A tyrosine near the C-terminus of the cyanophage baseplate Pam3 plug gp18 domain-containing protein marked the site studied here, where a short helix gave way to the tail of the chain. The binder was an antibody Fv. All structures and binding effects were computed, and no design was made or tested.

Target sequence: MQSKKRLDGERMEAIKFNDANDIVTKVVLDNVQYRIRLTWNAVGEFWTLHLWDNDKKPLCCNLKIVPNFPLLMNHHRPGIPSGELIVLTDLEKITRSSFSNGAASLIYVTEAEFYGETV

Starting design: VH: QVQLQQSGPRLVRPSQTLSLTCAISGDSISNTDVAWSWIRQSPSRGLEWLGRTYYYRKWYNDYAVSVKSRITVNPDTSRNQFTLQLNSVTPEDTALYYCARDKESESIGLPTVFDYWGQGTLVTVSS VL: QSALTQPASVSGSPGQSITISCTGTSSDVGFGKLLNWYQQHPDKAPKVLLYETNKRASGVSSRFSGSKSGNTASLTISGLQAEDQADYHCSSHTIFTPPVFGGGTKLTVL

A model of the two together, with the target as the first chain:
């Protein structure tokens, strides 16, 4: 059994990134390379997520991270992954340290996993 | 007021296809805020969600792993209804079958609660 | 499928309060999960009582309340009445999977 997979829903593989206020990490979503930029807004006390292609061209930017909400839901178009980016947490509010202390996790869920099979 | 009216045969032979229809009044099958599900109930298994169909940018089907190889749920927009087809049935498929509306949650924006149910159809699979 | 565990039966006298539990693993009840409760009278379809753990459906008495702590969700019925005698089902829903139901609890009003 693969204990690091989504088998039990709580052991999903998180997208890893450094503990900093402004971070870019490379990810593979649907077998395509992307870059994710995460920025902490210290004044508003929230994280934002920006999605770029591998050549650092912006695809979808300034998404405010809200607990347990599919971030790409209203942004699907050519070039954007067909699945969903979600921050899973039991917290009412995601703080600066929530990712580094493991209280929140950024995951990607495929179109089939999140929406189902297309008709 | 939303009402779901079920119809279909109540006796099916093993290896045949179970077919049920759920007619919708008071809502549209194309309502983007809901999904349309089939659920069954038996003494040994309790309530068991089988699958759904819904429209959000395109039509999607989503099926329980236990029946995924045998199930089809089809929307019929012209008649405002949806159907369940379950192939290759066995006596273990004997159950009380319900259709239900799966309403969008305020928290995640996706259907998560069954707020209206059909009257139920007891389907017996027997040789 | 992981099952949500409910007691098979509970009982109470009119006017008392009772609690029905629904226990699973953190994958069933934990973060990102929505907990619903359904009431089912004999020969009737289930009817939603609570959704999102503690929100009452339209027309549901304030005598019904819900909570979640750790891996256990609870339905509490205060001021128990004869009409509350029914089966009660919990369900757990993840943000990307359909609900899983508990085995059900038969409530008897003595």
């Amino acid at each position: 059994m693969q204990s690091k997979k989504r088998l039990d829903g709580e052991r999903m593989e998180a997208i890893k990134f450094n503990d900093a206020n402004d971070i870019v990490t490379k990810v593979v979503l649907d077998n395509v390379q992307y870059r994710i930029r995460l920025t902490w807004n210290a004044v508003g006390e929230f994280w934002t997520l920006h999605l770029w292609d591998n050549d650092k061209k912006p695809l979808c930017c300034n998404l405010k991270i809200v607990p347990n909400f599919p971030l790409l839901m209203n942004h699907h178009r050519p070039g954007i992954p067909s699945g969903e980016l979600i921050v899973l947490t039991d917290l009412e509010k995601i703080t600066r340290s929530s990712f580094s202390n493991g209280a929140a996790s950024l995951i990607y869920v495929t179109e089939a996993e999140f929406y189902g099979e297309t008709v | 007021q939303v009402q779901l009216q079920q119809s279909g045969p109540r006796l099916v032979r093993p290896s045949q296809t179970l077919s049920l229809t759920c007619a919708i009044s008071g809502d549209s099958i194309s309502n983007t805020d809901v999904a349309w599900s089939w659920i069954r109930q038996s003494p040994s298994r309790g309530l068991e969600w089988l699958g759904r169909t819904y429209y959000y940018r395109k039509w999607y089907n989503d099926y329980a792993v236990s029946v995924k190889s045998r199930i089809t749920v089809n929307p019929d927009t012209s008649r405002n209804q949806f159907t369940l087809q379950l192939n290759s049935v066995t006596p273990e498929d004997t159950a009380l079958y319900y259709c239900a509306r799966d309403k969008e949650s305020e928290s995640i924006g996706l259907p998560t609660v069954f707020d209206y149910w059909g009257q139920g159809t007891l389907v017996t699979v027997s040789s | 499928q992981s099952a949500l565990t409910q007691p098979a039966s509970v009982s109470g006298s009119p006017g008392q309060s009772i609690t029905i539990s629904c226990t699973g693993t953190s994958s069933d009840v934990g973060f990102g999960k929505l907990l619903n409760w359904y009431q089912q009278h004999p020969d009737k379809a289930p009817k939603v009582l609570l959704y999102e753990t503690n929100k009452r459906a339209s027309g549901v008495s304030s005598r019904f309340s819900g909570s979640k702590s750790g891996n256990t969700a609870s339905l509490t019925i205060s001021g128990l009445q004869a009409e509350d005698q029914a089966d009660y089902h919990c369900s757990s829903h993840t943000i990307f999977t359909p609900p899983v139901f508990g085995g059900g609890t038969k409530l008897t009003v003595l």

Binder residues carry the prefix VH or VL, and unprefixed residues belong to the target. Numbering is sequential along each chain.

At the start, VH Tyr54, VH Tyr56 and VH Tyr60 of CDR-H2 surrounded that tyrosine, Tyr115. VH Lys58 formed a salt bridge with Glu111, while VH Trp59 and VH Asn61 made backbone hydrogen bonds to the tail. VH Leu110 and VL Phe96 met a hydrophobic surface around Phe114. Each trial was compared with the best design so far, termed the reference.

The first trial changed VH asparagine 61 and VL phenylalanine 31 to methionine, and the predicted effect was inconsequential. VH Met61 kept the backbone hydrogen bond to Glu117, although both it and VH Trp59 lost their contacts with Val119. VL Phe31 had lain against Leu88, Thr89 and Asp90, whereas methionine retained only Leu88. The contacts did not explain why these losses were tolerated.

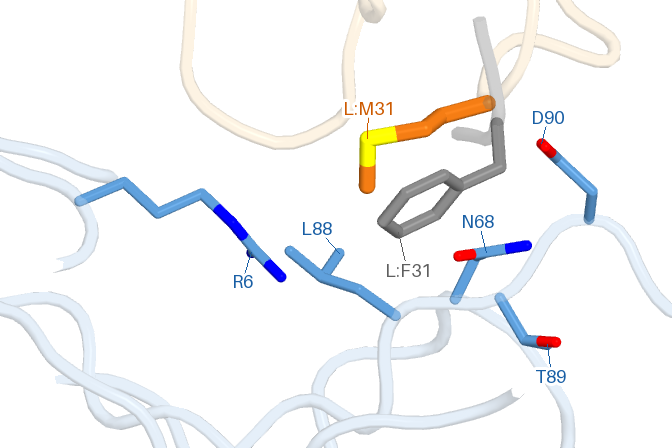
VL phenylalanine 31 (gray) to methionine (orange), with target Leu88, Thr89 and Asp90 (blue). Throughout, dashed lines are the polar contacts of just the one model drawn; the text goes by what most predictions agree on, which may be fewer bonds.

Changing VL glycine 32 to tyrosine and VL isoleucine 95 to proline produced looser predicted binding than the reference. The glycine had grazed Asn68, Thr89 and Asp90, and the isoleucine had rested on Ile86. The variant could not be placed reliably, so crowding by tyrosine or backbone strain from proline remained conjecture.

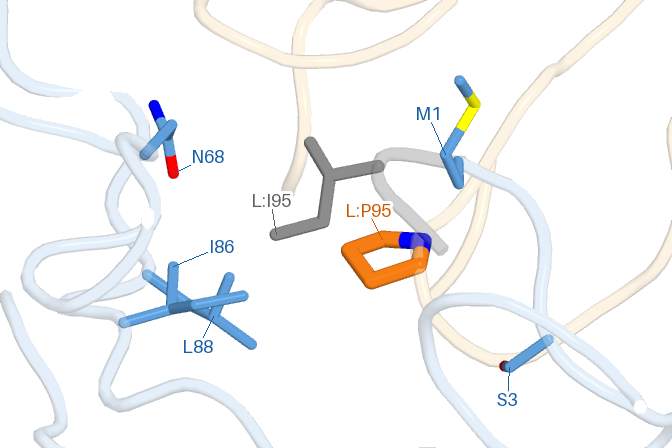
VL isoleucine 95 to proline, near Asn68, Ile86 and Leu88.

With VL glycine 30 changed to phenylalanine and VL phenylalanine 31 to asparagine, the design was predicted to perform on par with the reference. Asparagine made no stable contact, and the new ring only brushed Asn68 and the segment from Leu88 to Asp90. VL Phe96 also left Phe114. An aromatic ring at VL position 31 thus seemed dispensable in this setting.

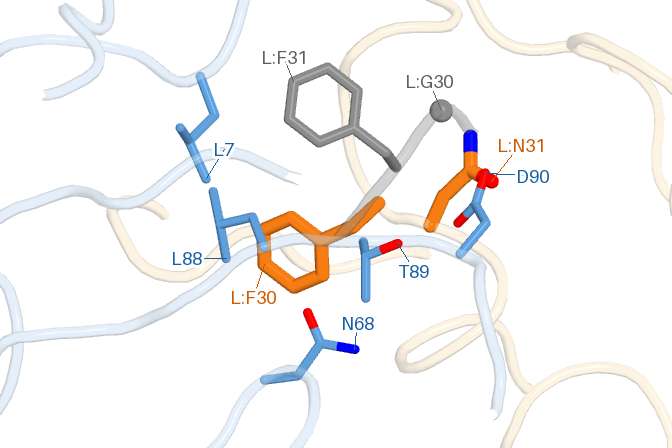
VL glycine 30 to phenylalanine and phenylalanine 31 to asparagine, near Leu88 and Asp90, with the old binder overlaid on the new pose.

The computed effect of VH tyrosine 56 to glutamine with VL phenylalanine 31 to tyrosine was essentially null. Glutamine gave up a hydrogen bond to the Met73 backbone and close packing against Met73 and Tyr115. VL Tyr31 leaned only on Asp90, and VL Phe96 again left Phe114, without evident net cost.

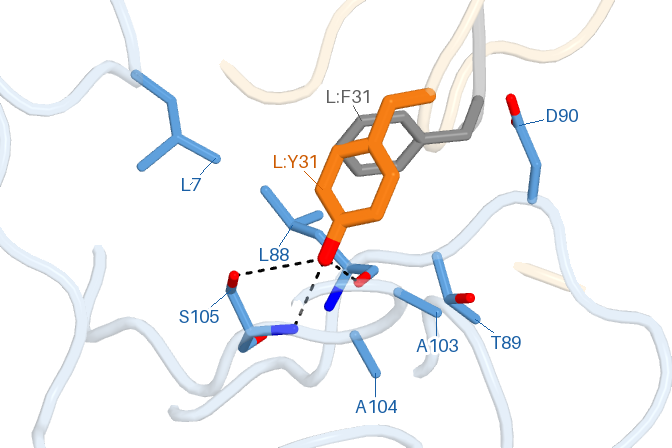
VL phenylalanine 31 to tyrosine, beside Leu88, Thr89 and Asp90.

VH asparagine 61 to proline with VH serine 107 to glycine was predicted to be strongly detrimental. No dependable pose emerged. The serine had only skimmed Phe69, but the asparagine had bonded to Glu117 through its backbone. Methionine had preserved that bond, whereas proline lacks an amide hydrogen and may have disrupted the pairing, although its effect was not isolated.

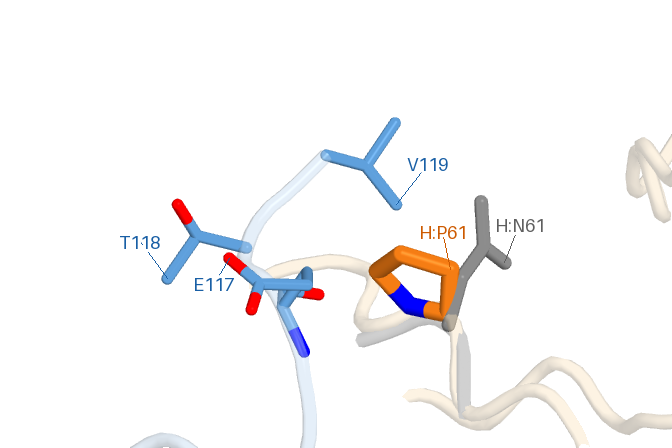
VH asparagine 61 to proline, overlaid on the earlier pose beside Glu117, Thr118 and Val119.

VH isoleucine 108 to proline with VL isoleucine 95 to tyrosine gave modelled binding roughly equivalent to the reference. Proline settled against Phe69, which isoleucine had hardly reached, and VL Tyr95 exchanged Ile86 for Phe114, perhaps an even hydrophobic trade. The starting design remained the reference.

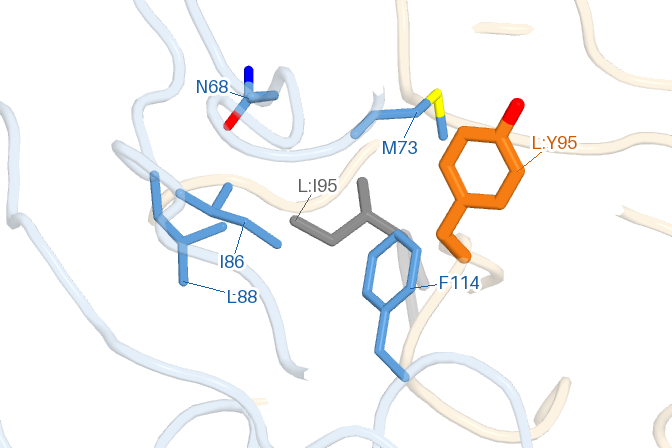
VL isoleucine 95 to tyrosine, with Ile86 and Phe114.

The variant combining VH glutamate 104 to methionine and VL threonine 53 to aspartate was predicted to perform far better, and became the reference. Neither original residue had held a stable contact. Methionine now lightly touched Met73, aspartate still had no steady partner, and VL Phe96 lost Phe114. Removing a charge near a hydrophobic surface may have eased its burial, but the contacts explained little of so large a gain, and neither substitution was tried alone.

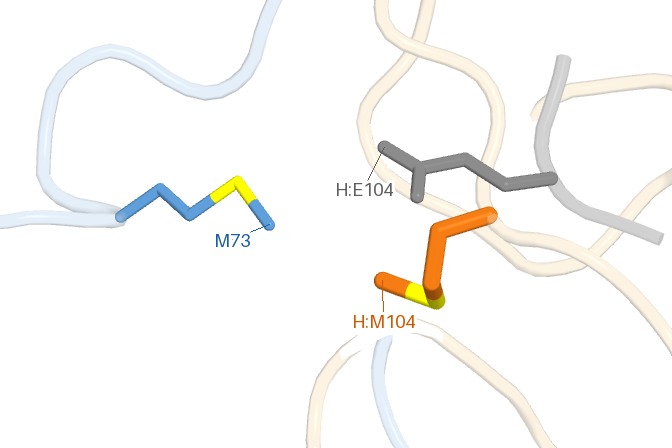
VH glutamate 104 to methionine, near Met73.

For VL isoleucine 95 to tyrosine with VL phenylalanine 96 to aspartate, the predicted effect was strongly unfavorable. In the new reference, the isoleucine had contacted Asn68, Ile86 and Phe114, and the phenylalanine Leu7, Met12, Leu88 and Ile107. The variant's placement was uncertain. Since VL Tyr95 had been tolerated earlier, a carboxylate facing this nonpolar patch was the likelier cause.

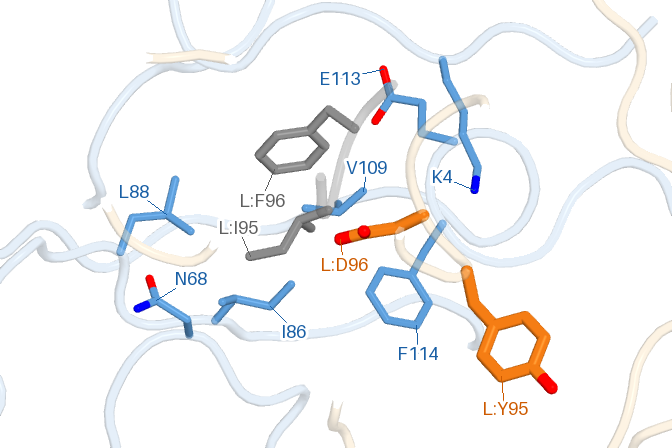
VL isoleucine 95 to tyrosine and phenylalanine 96 to aspartate, overlaid on the earlier pose near Ile86, Leu88 and Phe114.

VH serine 107 to arginine with VL phenylalanine 31 to tyrosine was computed to be beneficial, and both substitutions were carried forward. Arginine, like serine, only brushed Pro67, Asn68 and Phe69, while tyrosine kept the packing against Leu88, Thr89 and Asp90. A hydroxyl may suit that partly polar edge, but the unchanged contacts gave no explanation, and the earlier pair containing VL Tyr31 had been neutral.

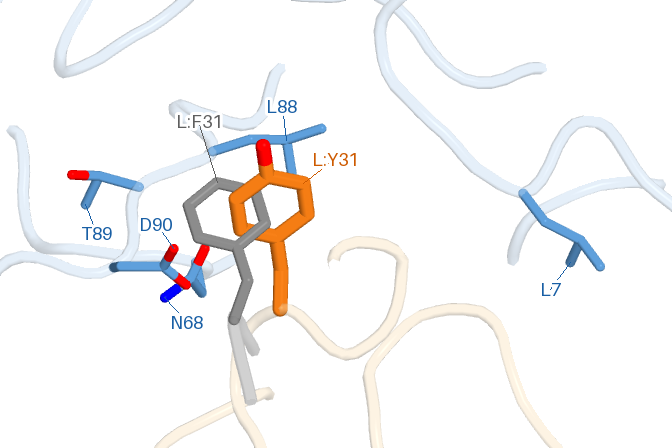
VL phenylalanine 31 to tyrosine, with Asn68, Leu88, Thr89 and Asp90.

VH arginine 57 to glutamine with VL glycine 32 to phenylalanine loosened predicted binding relative to this reference. Arginine had lain against His76, which glutamine scarcely touched. The new phenylalanine pressed on Asn68, but neighboring VL Tyr31 lost Thr89. Both trials that enlarged VL Gly32 fared worse, suggesting limited room, though each included another substitution.

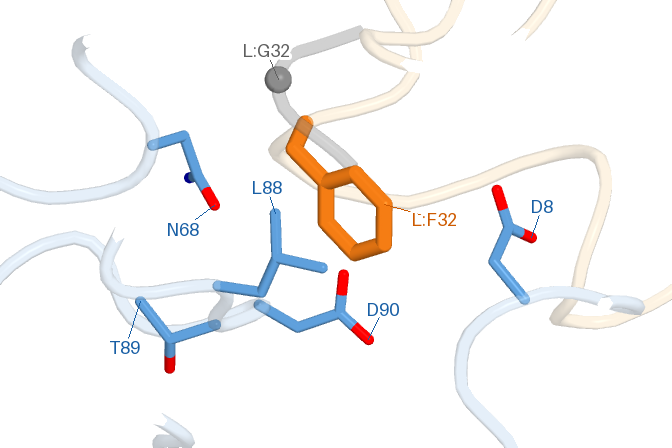
VL glycine 32 to phenylalanine, near Asn68 and Thr89.

With VH arginine 57 changed to leucine and VH tyrosine 60 to phenylalanine, the design was expected to bind far worse than the reference. It yielded no trustworthy pose. VH Tyr60 had hydrogen-bonded to Glu111 while contacting Tyr115, Gly116 and Thr118. Phenylalanine lacks the hydroxyl for that bond, although removing the arginine from His76 may also have mattered.

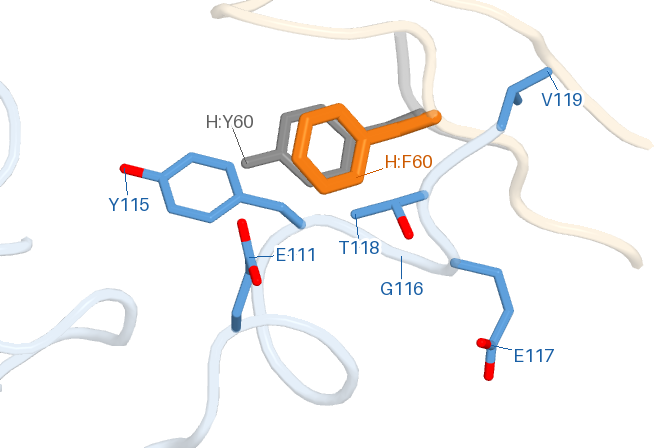
VH tyrosine 60 to phenylalanine, overlaid on the earlier pose beside Glu111, Tyr115 and Thr118.

The modelled effect of VH tyrosine 60 to arginine with VH leucine 110 to phenylalanine was strongly unfavorable. Phenylalanine met Phe114 as leucine had, but the pose shifted. VH Arg60 and VH Arg57 formed salt bridges with Glu111, while VH Lys58 lost its own. Additional charge pairing apparently could not replace the original arrangement around this glutamate.

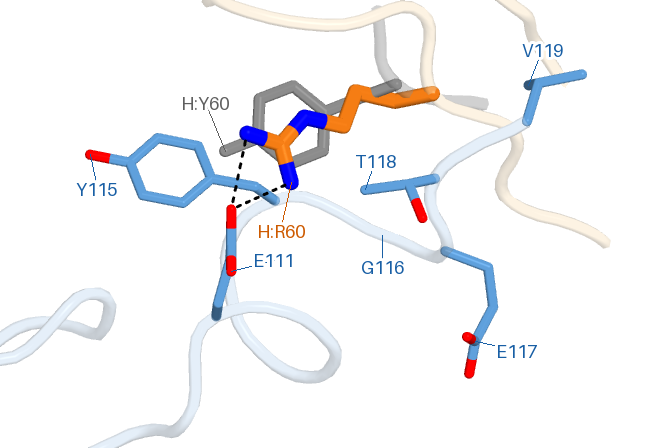
VH tyrosine 60 to arginine, with Glu111, Tyr115 and Thr118.

VH glycine 109 to lysine with VL tyrosine 31 to leucine was predicted to be detrimental. Lysine lay along Phe69 and Met73, which glycine had only grazed, and leucine kept Asp90 but traded Leu88 and Thr89 for Leu91. Contacts also appeared elsewhere, including a salt bridge from VH Asp62 to Lys4. A charge on nonpolar surface, or the missing ring, may have outweighed these gains.

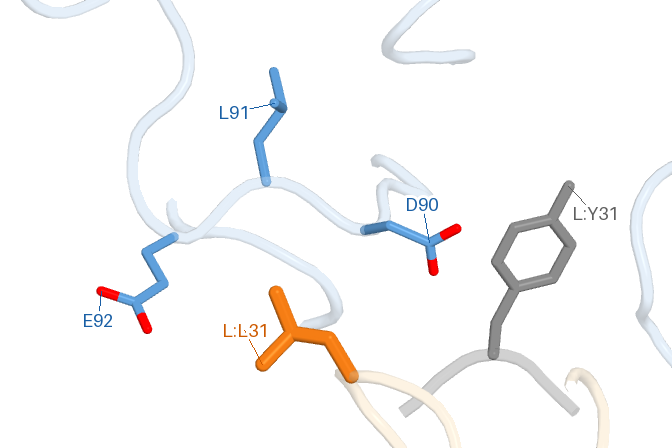
VL tyrosine 31 to leucine, near Asp90 and Leu91, with the old binder overlaid on the new pose.

VL tyrosine 31 to threonine with VL phenylalanine 96 to valine produced weaker computed binding than the reference. Threonine retained only Asp90. Valine kept Val109 and reached Arg6 and Leu7, but gave up Met12, Leu88 and Ile107. The smaller side chains probably covered the hydrophobic strands less completely.

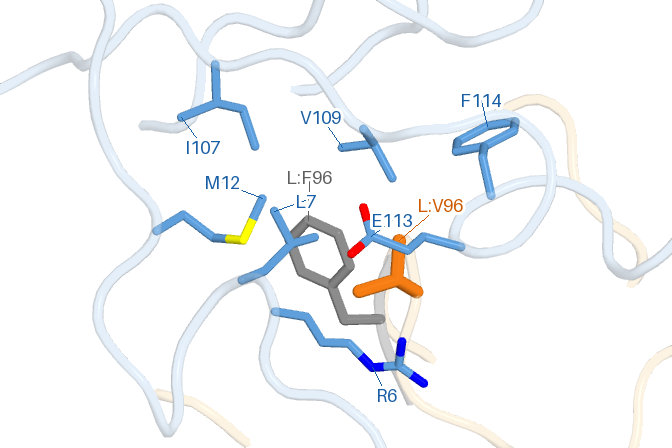
VL phenylalanine 96 to valine, among Leu7, Met12, Ile107 and Val109.

The variant carrying VH arginine 57 to histidine and VH leucine 110 to asparagine was predicted to perform far worse than the reference. Histidine lost hold of His76, and VL Tyr31 slipped off Thr89. Asparagine still met Phe114, but a polar amide was presumably a poorer partner for that ring than leucine.

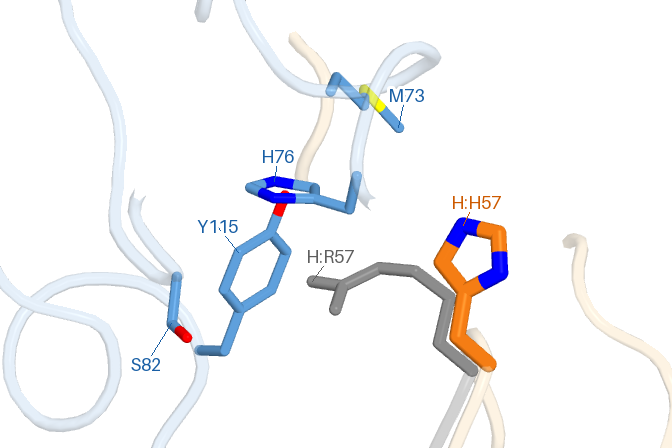
VH arginine 57 to histidine, near Met73 and His76.

The best design overall carried VH Met104, VH Arg107, VL Tyr31 and VL Asp53. It was predicted to bind far better than the start, and its interface was modelled with moderate confidence.

Final design: VH: QVQLQQSGPRLVRPSQTLSLTCAISGDSISNTDVAWSWIRQSPSRGLEWLGRTYYYRKWYNDYAVSVKSRITVNPDTSRNQFTLQLNSVTPEDTALYYCARDKMSERIGLPTVFDYWGQGTLVTVSS VL: QSALTQPASVSGSPGQSITISCTGTSSDVGYGKLLNWYQQHPDKAPKVLLYEDNKRASGVSSRFSGSKSGNTASLTISGLQAEDQADYHCSSHTIFTPPVFGGGTKLTVL

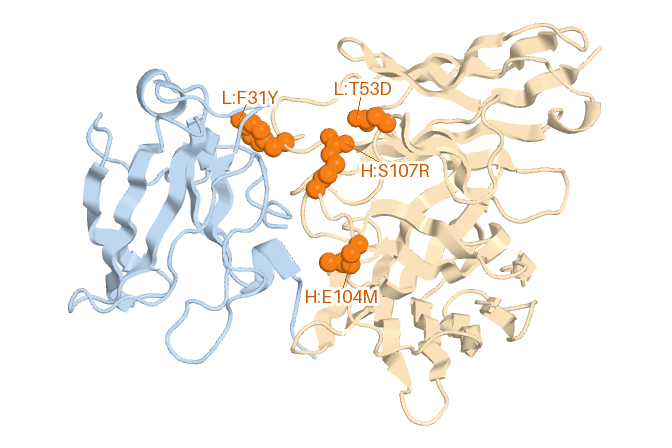
The final complex, with the target pale blue, the binder pale orange and side chains differing from the start as orange spheres.

Because substitutions came in pairs, preferences at single positions remained inferences. The predictions favored a CDR-H2 that held the helix and tail, with VH Tyr60 and VH Lys58 at Glu111, VH Arg57 against His76, and a backbone at VH position 61 able to bond to Glu117. They also favored hydrophobic side chains at VH Leu110 and VL Phe96, covering Phe114 and the nearby strands. Gains came from the periphery, through VH Met104 with VL Asp53 and VH Arg107 with VL Tyr31. The predictions argued against replacing VH Arg57 or VH Tyr60, proline at VH position 61, bulk at VL position 32, and polar or charged groups on the hydrophobic patch.